The starting design is a 68-residue helical minibinder that sits against a 4Fe-4S ferredoxin from Sutterellaceae, touching it with two helices and the loop between them. Nothing here is measured in a lab: every structure and every effect is a computed prediction.

Target: MKVTAVFFSPTCNTEKYVTEMVQATGEMPVVINVTSRDSEERVFGPDELVVFGAPVHGGLIPEIAARRFSKFKGTRTPAVIVASYGNRHYDDALVQMQDILSAQGFLPQGAAAVIGRHTFGEIQTDRPNAADLEEARDFMKRLLASERKEEALALPGNRPYLAKGVKGRFRPQTKKELCVGCGMCVRDCPVGAIAEDCATISEECISCFRCIRHCPMKGKFADSDLYKQVAAMMTEKLAVPRPNEFYL

Starting design: MREEERERLEKMRAVLLRYRDWLLENSFTVDWEETLEEYREVFREAFERRLGRDGSPIDELFERVRRA

Backbone model:
Amino acid sequence: MKVTAVFFSPTCNTEKYVTEMVQATGEMPVVINVTSRDSEERVFGPDELVVFGAPVHGGLIPEIAARRFSKFKGTRTPAVIVASYGNRHYDDALVQMQDILSAQGFLPQGAAAVIGRHTFGEIQTDRPNAADLEEARDFMKRLLASERKEEALALPGNRPYLAKGVKGRFRPQTKKELCVGCGMCVRDCPVGAIAEDCATISEECISCFRCIRHCPMKGKFADSDLYKQVAAMMTEKLAVPRPNEFYL
Amino acid sequence: MREEERERLEKMRAVLLRYRDWLLENSFTVDWEETLEEYREVFREAFERRLGRDGSPIDELFERVRRA
Repeated sequence: MKVTAVFFSPTCNTEKYVTEMVQATGEMPVVINVTSRDSEERVFGPDELVVFGAPVHGGLIPEIAARRFSKFKGTRTPAVIVASYGNRHYDDALVQMQDILSAQGFLPQGAAAVIGRHTFGEIQTDRPNAADLEEARDFMKRLLASERKEEALALPGNRPYLAKGVKGRFRPQTKKELCVGCGMCVRDCPVGAIAEDCATISEECISCFRCIRHCPMKGKFADSDLYKQVAAMMTEKLAVPRPNEFYL
Repeated sequence: MREEERERLEKMRAVLLRYRDWLLENSFTVDWEETLEEYREVFREAFERRLGRDGSPIDELFERVRRA
């Protein structure tokens, strides 16, 4: 059985879960990382398995992630849905991913809503941890032992979707004394929002904080008054850990 | 080579080595050689733009990092 991992993962939480899940198959996976770039179009056969992963921002997956997933077509191809979120809630993201993948010719076989460090504040900073990844591996083993599903999964969420997604409210700034001008953040930005000066960020920014997390010189930051207020409020309100949720 | 250019090259070397360490700890499927080649052109262009000179020092830097 050929296994493929497809993920959009600006800060690696989703990637960690998807990677553990495809490893649990015992197959050598094909990996398609669409975080920074589109993939070429791909058509998958009915005897393949594709694990799709994206983070949840504002109760949906990012629009850019959905657009990049549109390059992949199934032929009644088994798929697994992975939505990572920062402990608030995944809202409509699971039903959204099922709708997208089903319209593209995939047959969702299971879904996982899993916890990772929230983009803002200091929320669930140790997740995914070893126990989380073990749960994801165990889910994948249970999924592989289950009978193939031809019908849609019963997943939480609303149709029509009530969640609105996230608009990029917080554009990171640059500490000039730390920036070496290497261009790494420019290349790696999911939406191409960082100019060639490595510092000017456009309104296309989705506030994913990839450039903050990935800069080896720690040259990017967010500290506006509004950001600090939102981050402090969310850190307090979302302190109680939520469990991962798995659906077969 | 001017002191400013040498200092920038050492910082760029540090960027690459820290990123390599991060990749090796966080991804099992990354090919470091392919990743290094992708970033070479990015770093070369950035160096040329910022210093107004050819990027041959970046090529030399990347060869040293490849061997590290």

On the binder's first helix, Arg8, Lys11, Val15, Arg18, Tyr19 and Trp22 cover the target's Val180, Pro216, Met217, Met184 and Cys12. The loop's Phe28 rests on target Thr19 and Gln23. On the second helix, Glu38, Tyr39, Val42, Phe43 and Ala46 follow the target's stretch from Cys182 to Asp188, and Arg49 pairs with its Glu196. This design is the first reference, against which candidates are compared until one replaces it.

The first candidate combines Arg8Tyr, Val15Ala, Tyr39His and Phe43Asn. Its predicted binding outlook is negative. The changes touch a hydrogen bond to the backbone of target Val180, packing on its Pro216 and Met217, a hydrogen bond to its Asp188 and the ring over its Cys182. The candidate has no reliable pose, so the responsible change cannot be identified.

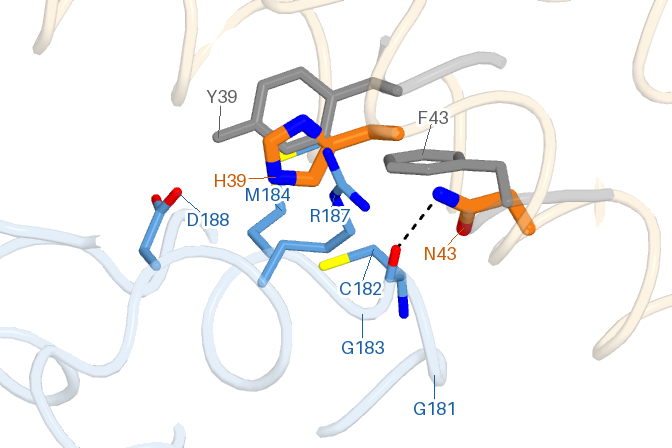
Tyr39His and Phe43Asn near target Cys182, Met184, Arg187 and Asp188, with old side chains gray, new ones orange and target residues blue. Throughout, dashed lines are the polar contacts of just the one model drawn; the description keeps to bonds found in a majority of the models.

Val15Tyr, Tyr19Glu, Val42Thr and Phe43Leu together seem to diminish predicted affinity sharply. No dependable placement emerges. Binder Tyr19 lies on target Met184 in the reference, and Val42 on its Gly183 and Arg187. Putting charged or polar groups into this largely nonpolar packing may be costly, though the changes at 15 and 43 are also suspects.

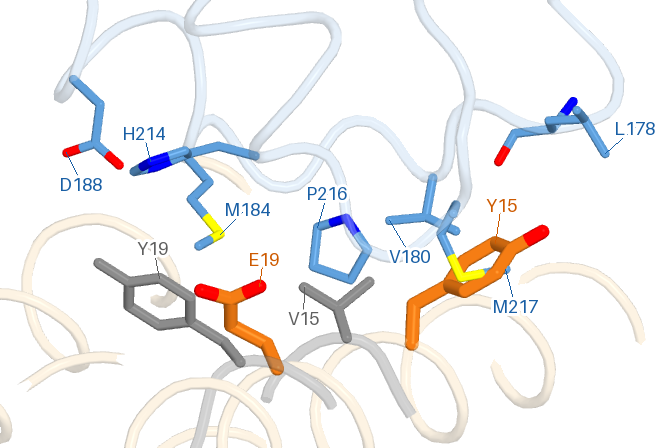
Val15Tyr and Tyr19Glu laid onto the reference pose, near target Val180, Met184, Pro216 and Met217.

The Phe43Ser variant shows greatly reduced binding in the prediction. The binder's phenyl ring covers target Cys182, and with a small polar serine in its place the complex is no longer confidently modelled. This single change suggests that the position needs nonpolar bulk.

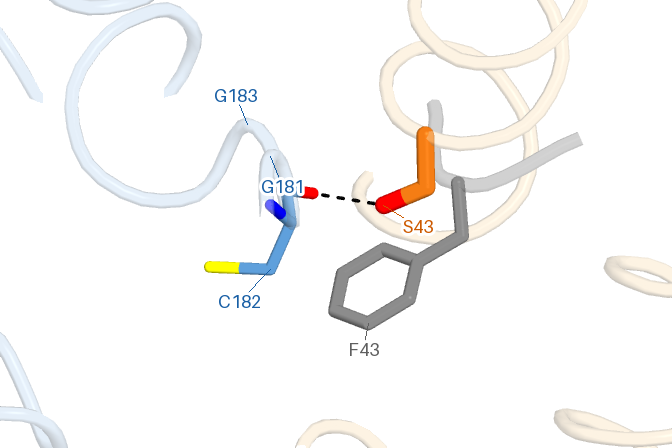
Phe43Ser beside target Gly181, Cys182 and Gly183.

Following Tyr19Phe, Val42Met and Arg49Tyr, predicted binding falls steeply. The binder loses a hydroxyl near target Met184, gains a longer side chain against its Gly183 and gives up the charge that pairs with its Glu196. Crowding at the glycine is plausible, but there is no trustworthy pose to check.

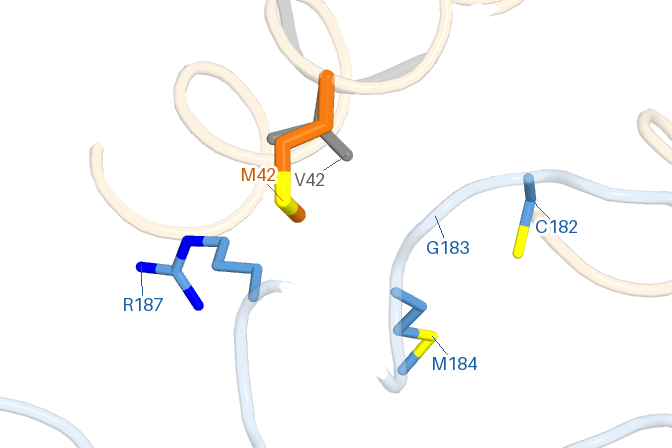
Val42Met laid onto the reference pose, beside target Cys182, Gly183, Met184 and Arg187.

For Trp22Tyr, Thr29Trp and Arg49Asn, the computed outlook is negative. In the reference these binder positions touch target Cys12, Val31 and Glu196, respectively. Asparagine cannot keep the salt bridge and tryptophan adds much bulk to the loop, but the pose is too uncertain to separate these effects.

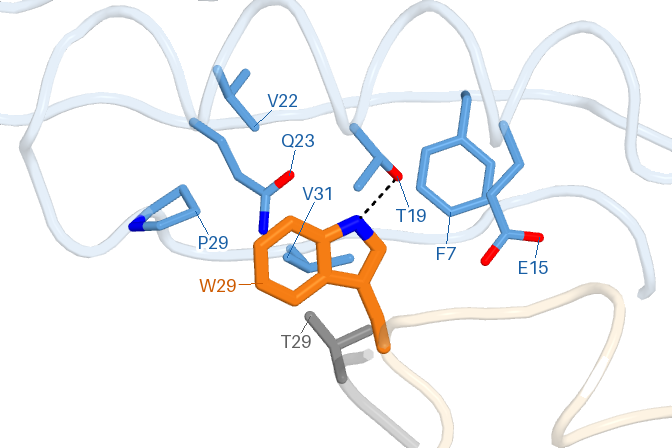
Thr29Trp among target Glu15, Thr19, Gln23 and Val31.

Ser27Lys seems to enhance predicted affinity greatly. The binder's serine only grazes target Glu15, and the lysine makes no consistent contact with the target, so the contacts do not explain the gain. An indirect effect on the loop or on how the binder docks is possible. The candidate becomes the reference, and Lys27 is carried forward.

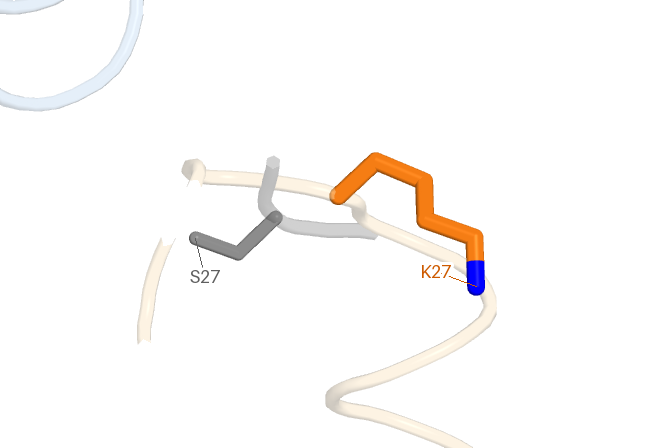
Ser27Lys with the old binder laid onto the new pose, and no target residue close enough to be drawn.

The Tyr39His variant shows essentially unchanged predicted binding. Like tyrosine, the histidine lies against target Met184 and hydrogen-bonds to its Asp188, although it no longer packs against its Arg187. A ring bearing a hydrogen-bond donor appears to be enough here. The reference keeps Tyr39.

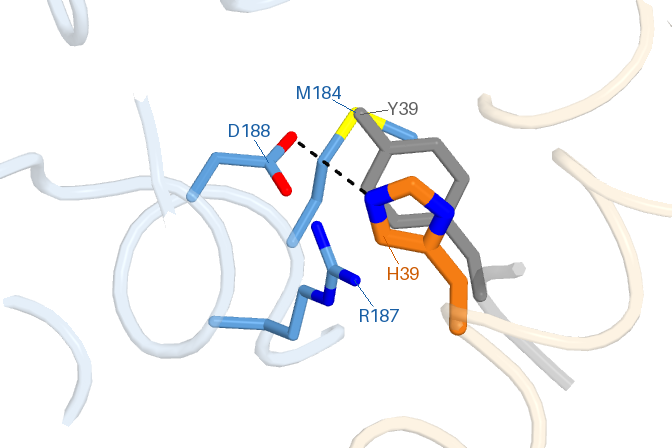
Tyr39His beside target Met184, Arg187 and Asp188.

Following Tyr39Phe, Val42Leu and Arg49Pro, modelled binding is much reduced. No credible pose remains, and each change has a possible cost. Phenylalanine cannot hydrogen-bond to target Asp188, and leucine needs more room against its Gly183. Proline removes the charge facing its Glu196 and tends to break a helix.

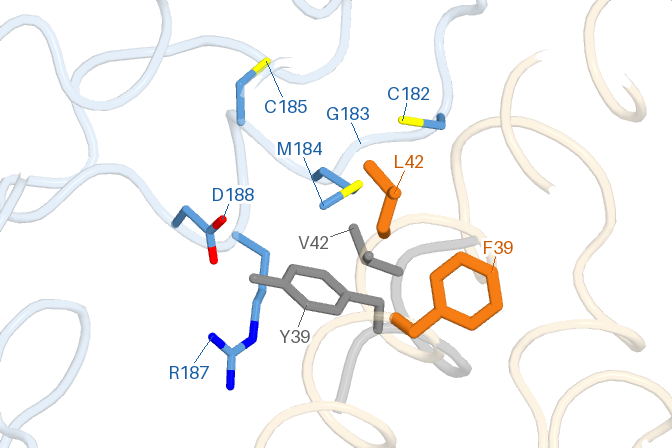
Tyr39Phe and Val42Leu laid onto the reference pose, near target Gly183, Met184, Arg187 and Asp188.

The predicted outlook for Arg8Met, Lys11Asn, Phe28Tyr and Glu38Pro is strongly negative. Binder Met8 loses the hydrogen bond to the backbone of target Val180, and binder Val15 also leaves that valine, though Asn11 stays against it. Phe28 lies on target Cys12 and Glu15 in the current reference, whereas Tyr28 finds no lasting partner. Pro38 gives up the salt bridges to target Arg37 and Arg187 and may distort the second helix. The losses are too widespread to assign to one change.

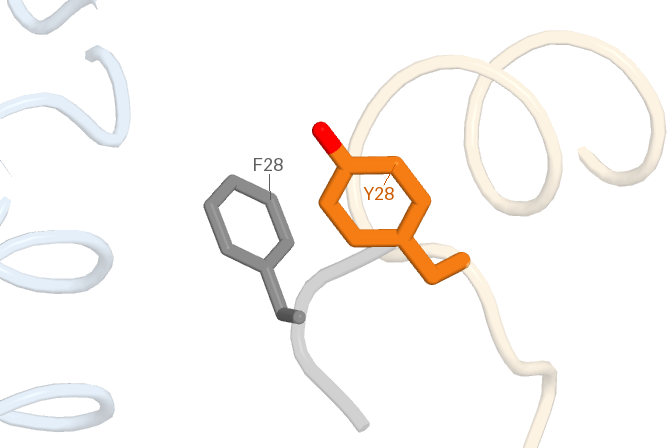
Phe28Tyr with the old binder laid onto the new pose, and no target residue within drawing range.

Arg8Gln, Asn26Ala, Phe28Arg and Arg49Pro seem to weaken predicted affinity severely. The binder has no settled placement. Its Asn26 only brushes target Lys16 in the reference, so little direct contact is at stake there. Losing the ring over target Cys12 and Glu15, or putting proline in the second helix, could matter more, but no change is isolated.

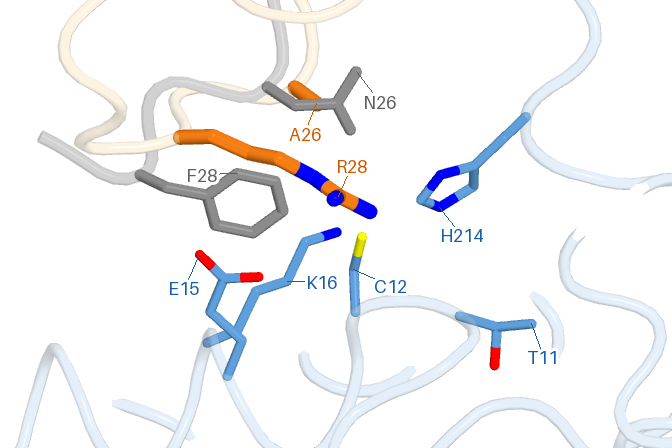
Phe28Arg and Asn26Ala laid onto the reference pose, near target Cys12, Glu15 and Lys16.

The Tyr39Lys variant shows reduced binding in the model. The lysine still touches target Met184 and forms a salt bridge with its Asp188. However, packing on target Arg187 disappears, as does binder Glu38's salt bridge to that arginine. Histidine gives up the same packing without penalty, so the likelier costs are the missing ring and a positive charge that disturbs the neighbouring pair. Tyr39 stays.

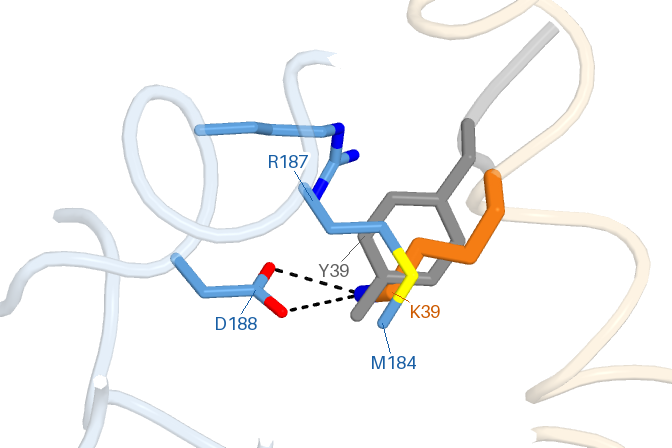
Tyr39Lys next to target Met184, Arg187 and Asp188.

Following Arg8Gln, Trp22Phe and Asn26Glu, predicted binding is enhanced. Binder Gln8 keeps the hydrogen bond to the backbone of target Val180, so that bond does not require a charge. Phe22 retains target Cys12 and adds its His214. Where asparagine hardly reaches target Lys16, Glu26 packs against it and forms salt bridges with both Lys16 and Arg213 of the target. An acid between two bases is an attractive explanation, though it is not tested alone. All three changes enter the reference.

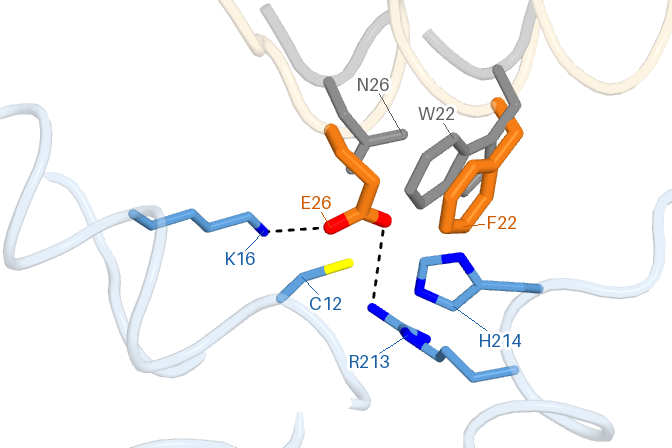
Trp22Phe and Asn26Glu near target Cys12, Lys16, Arg213 and His214.

Phe43Leu has a strongly negative predicted binding outlook. In this reference the binder's ring spans target Cys182 and Met184, and leucine leaves no convincing pose. Taken with the serine result, this suggests that being nonpolar is not sufficient, and that the ring's size or flat shape matters. Phe43 stays.

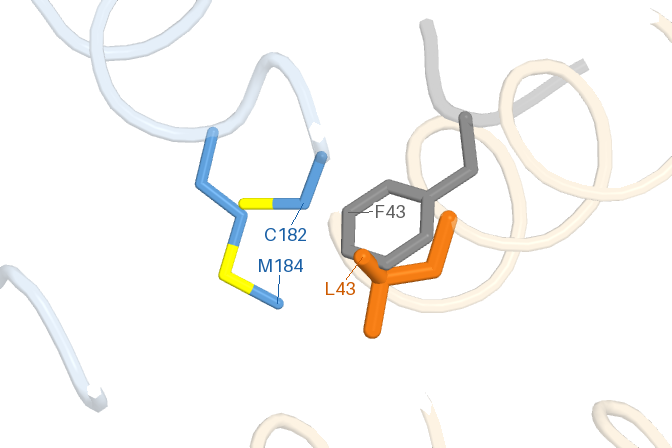
Phe43Leu against target Cys182 and Met184.

Met12Tyr, Val15Ala, Phe28Pro and Thr29Tyr seem to enhance predicted affinity. Binder Tyr12 keeps methionine's contact with target Cys182 and extends to its Val180. The smaller Ala15 withdraws from those two residues but keeps target Pro216 and Met217, perhaps making room for the tyrosine.

In the loop, Pro28 gives up phenylalanine's packing on target Cys12, Glu15 and Lys16. Tyr29, replacing a threonine that only skims target Gln23, hydrogen-bonds to the target's Glu15 and lies across its Glu15, Lys16 and Thr19. Binder Lys27 takes over Cys12 from Phe22, while coming close to the like-charged target Arg210. Binder Tyr19 trades target Pro216 for His214, and Glu26 keeps its salt bridges but stops packing on target Lys16. In both regions an aromatic ring appears to take over a neighbour's job, though the credit belongs to the set. All four changes enter the reference.

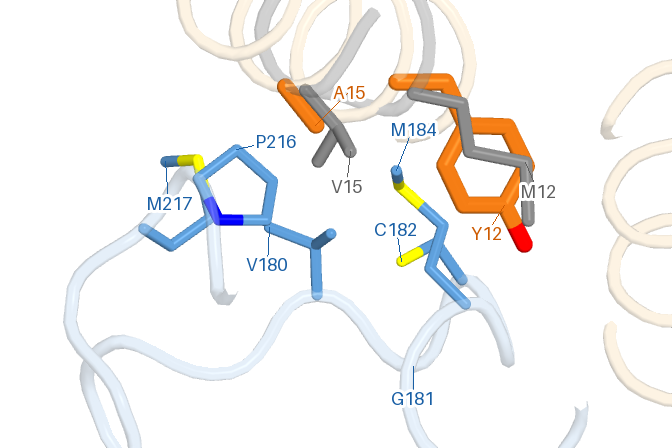
Val15Ala and Met12Tyr near target Val180, Cys182, Pro216 and Met217.

The variant with Tyr12Leu, Lys27Asn and Arg49Asn shows reduced predicted binding. The pose shifts, and binder Leu12 touches target Val180 and Met217 but leaves Cys182. Asn27 still contacts and hydrogen-bonds to target Glu15, but lacks lysine's salt bridge to it, hydrogen bond to target His214 and packing on target Cys12. Binder Arg49 scarcely reaches target Glu196 by now, so little direct contact is lost there. Elsewhere, the binder gains a hydrogen bond from Tyr19 to target His214, but loses Gln8's backbone bond and some packing by Lys11 and Ala15. The new contacts apparently do not compensate, and the reference stands.

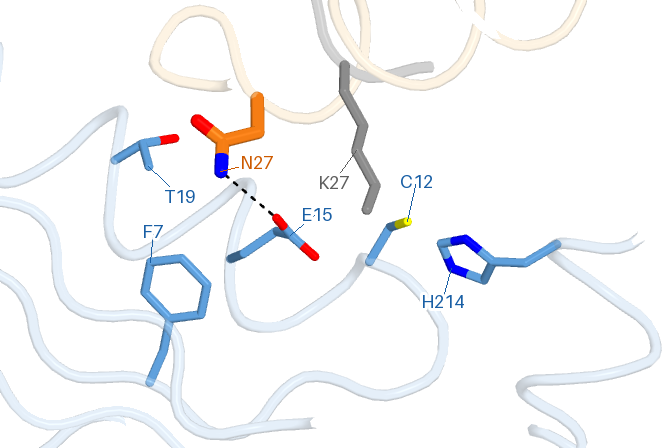
Lys27Asn near target Cys12, Glu15 and His214.

Following Tyr19Arg, Glu26Leu, Tyr39His and Phe43Tyr, computed binding drops sharply. No pose can be trusted. Arginine replaces the ring on target Met184 and His214, leucine cannot form salt bridges with its Lys16 and Arg213, and tyrosine brings a hydroxyl to its Cys182 and Met184 patch. Tyr39His is neutral alone in an earlier reference, which casts more suspicion on the other three.

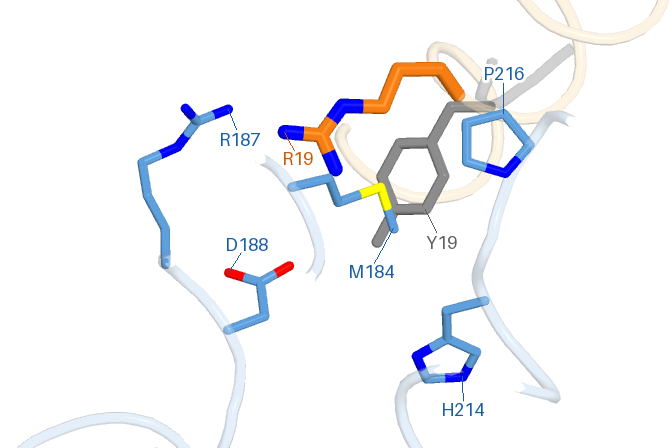
Tyr19Arg near target Met184, His214 and Pro216.

The best design overall is the reference carrying Arg8Gln, Met12Tyr, Val15Ala, Trp22Phe, Asn26Glu, Ser27Lys, Phe28Pro and Thr29Tyr. It is predicted to bind far better than the start, with a confidently modelled interface.

Final design: MREEEREQLEKYRAALLRYRDFLLEEKPYVDWEETLEEYREVFREAFERRLGRDGSPIDELFERVRRA

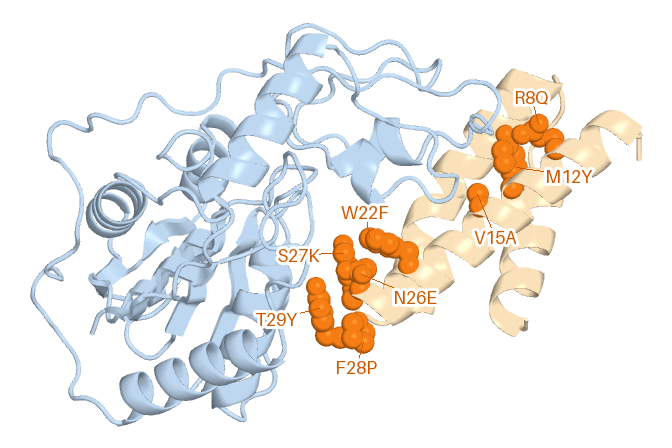
The whole final complex, with the target pale blue, the binder pale orange and side chains that differ from the start as orange spheres.

The predictions favor a binder that covers the target's Cys182 and Met184 with aromatic rings. Single changes give the firmest guidance: keep phenylalanine at binder position 43, a hydrogen-bonding ring such as tyrosine or histidine at 39 facing target Asp188, and lysine rather than serine at 27.

Evidence from combined changes is less specific. On the first helix, it favors a hydrogen-bond donor at 8 for the backbone of target Val180, tyrosine at 12 beside a small residue at 15, and rings at 19 and 22 against target His214. An acid at 26 suits target Lys16 and Arg213, while tyrosine at 29, following proline at 28, suits its Glu15 and Thr19. On the second helix, the favored design keeps Glu38 opposite target Arg187 and a compact Val42 over its Gly183.

The predictions argue against serine or leucine at binder position 43 and lysine at 39. Prolines in the second helix, charged residues at 19 and replacements for Val42 are also best avoided, though they appear only alongside other changes.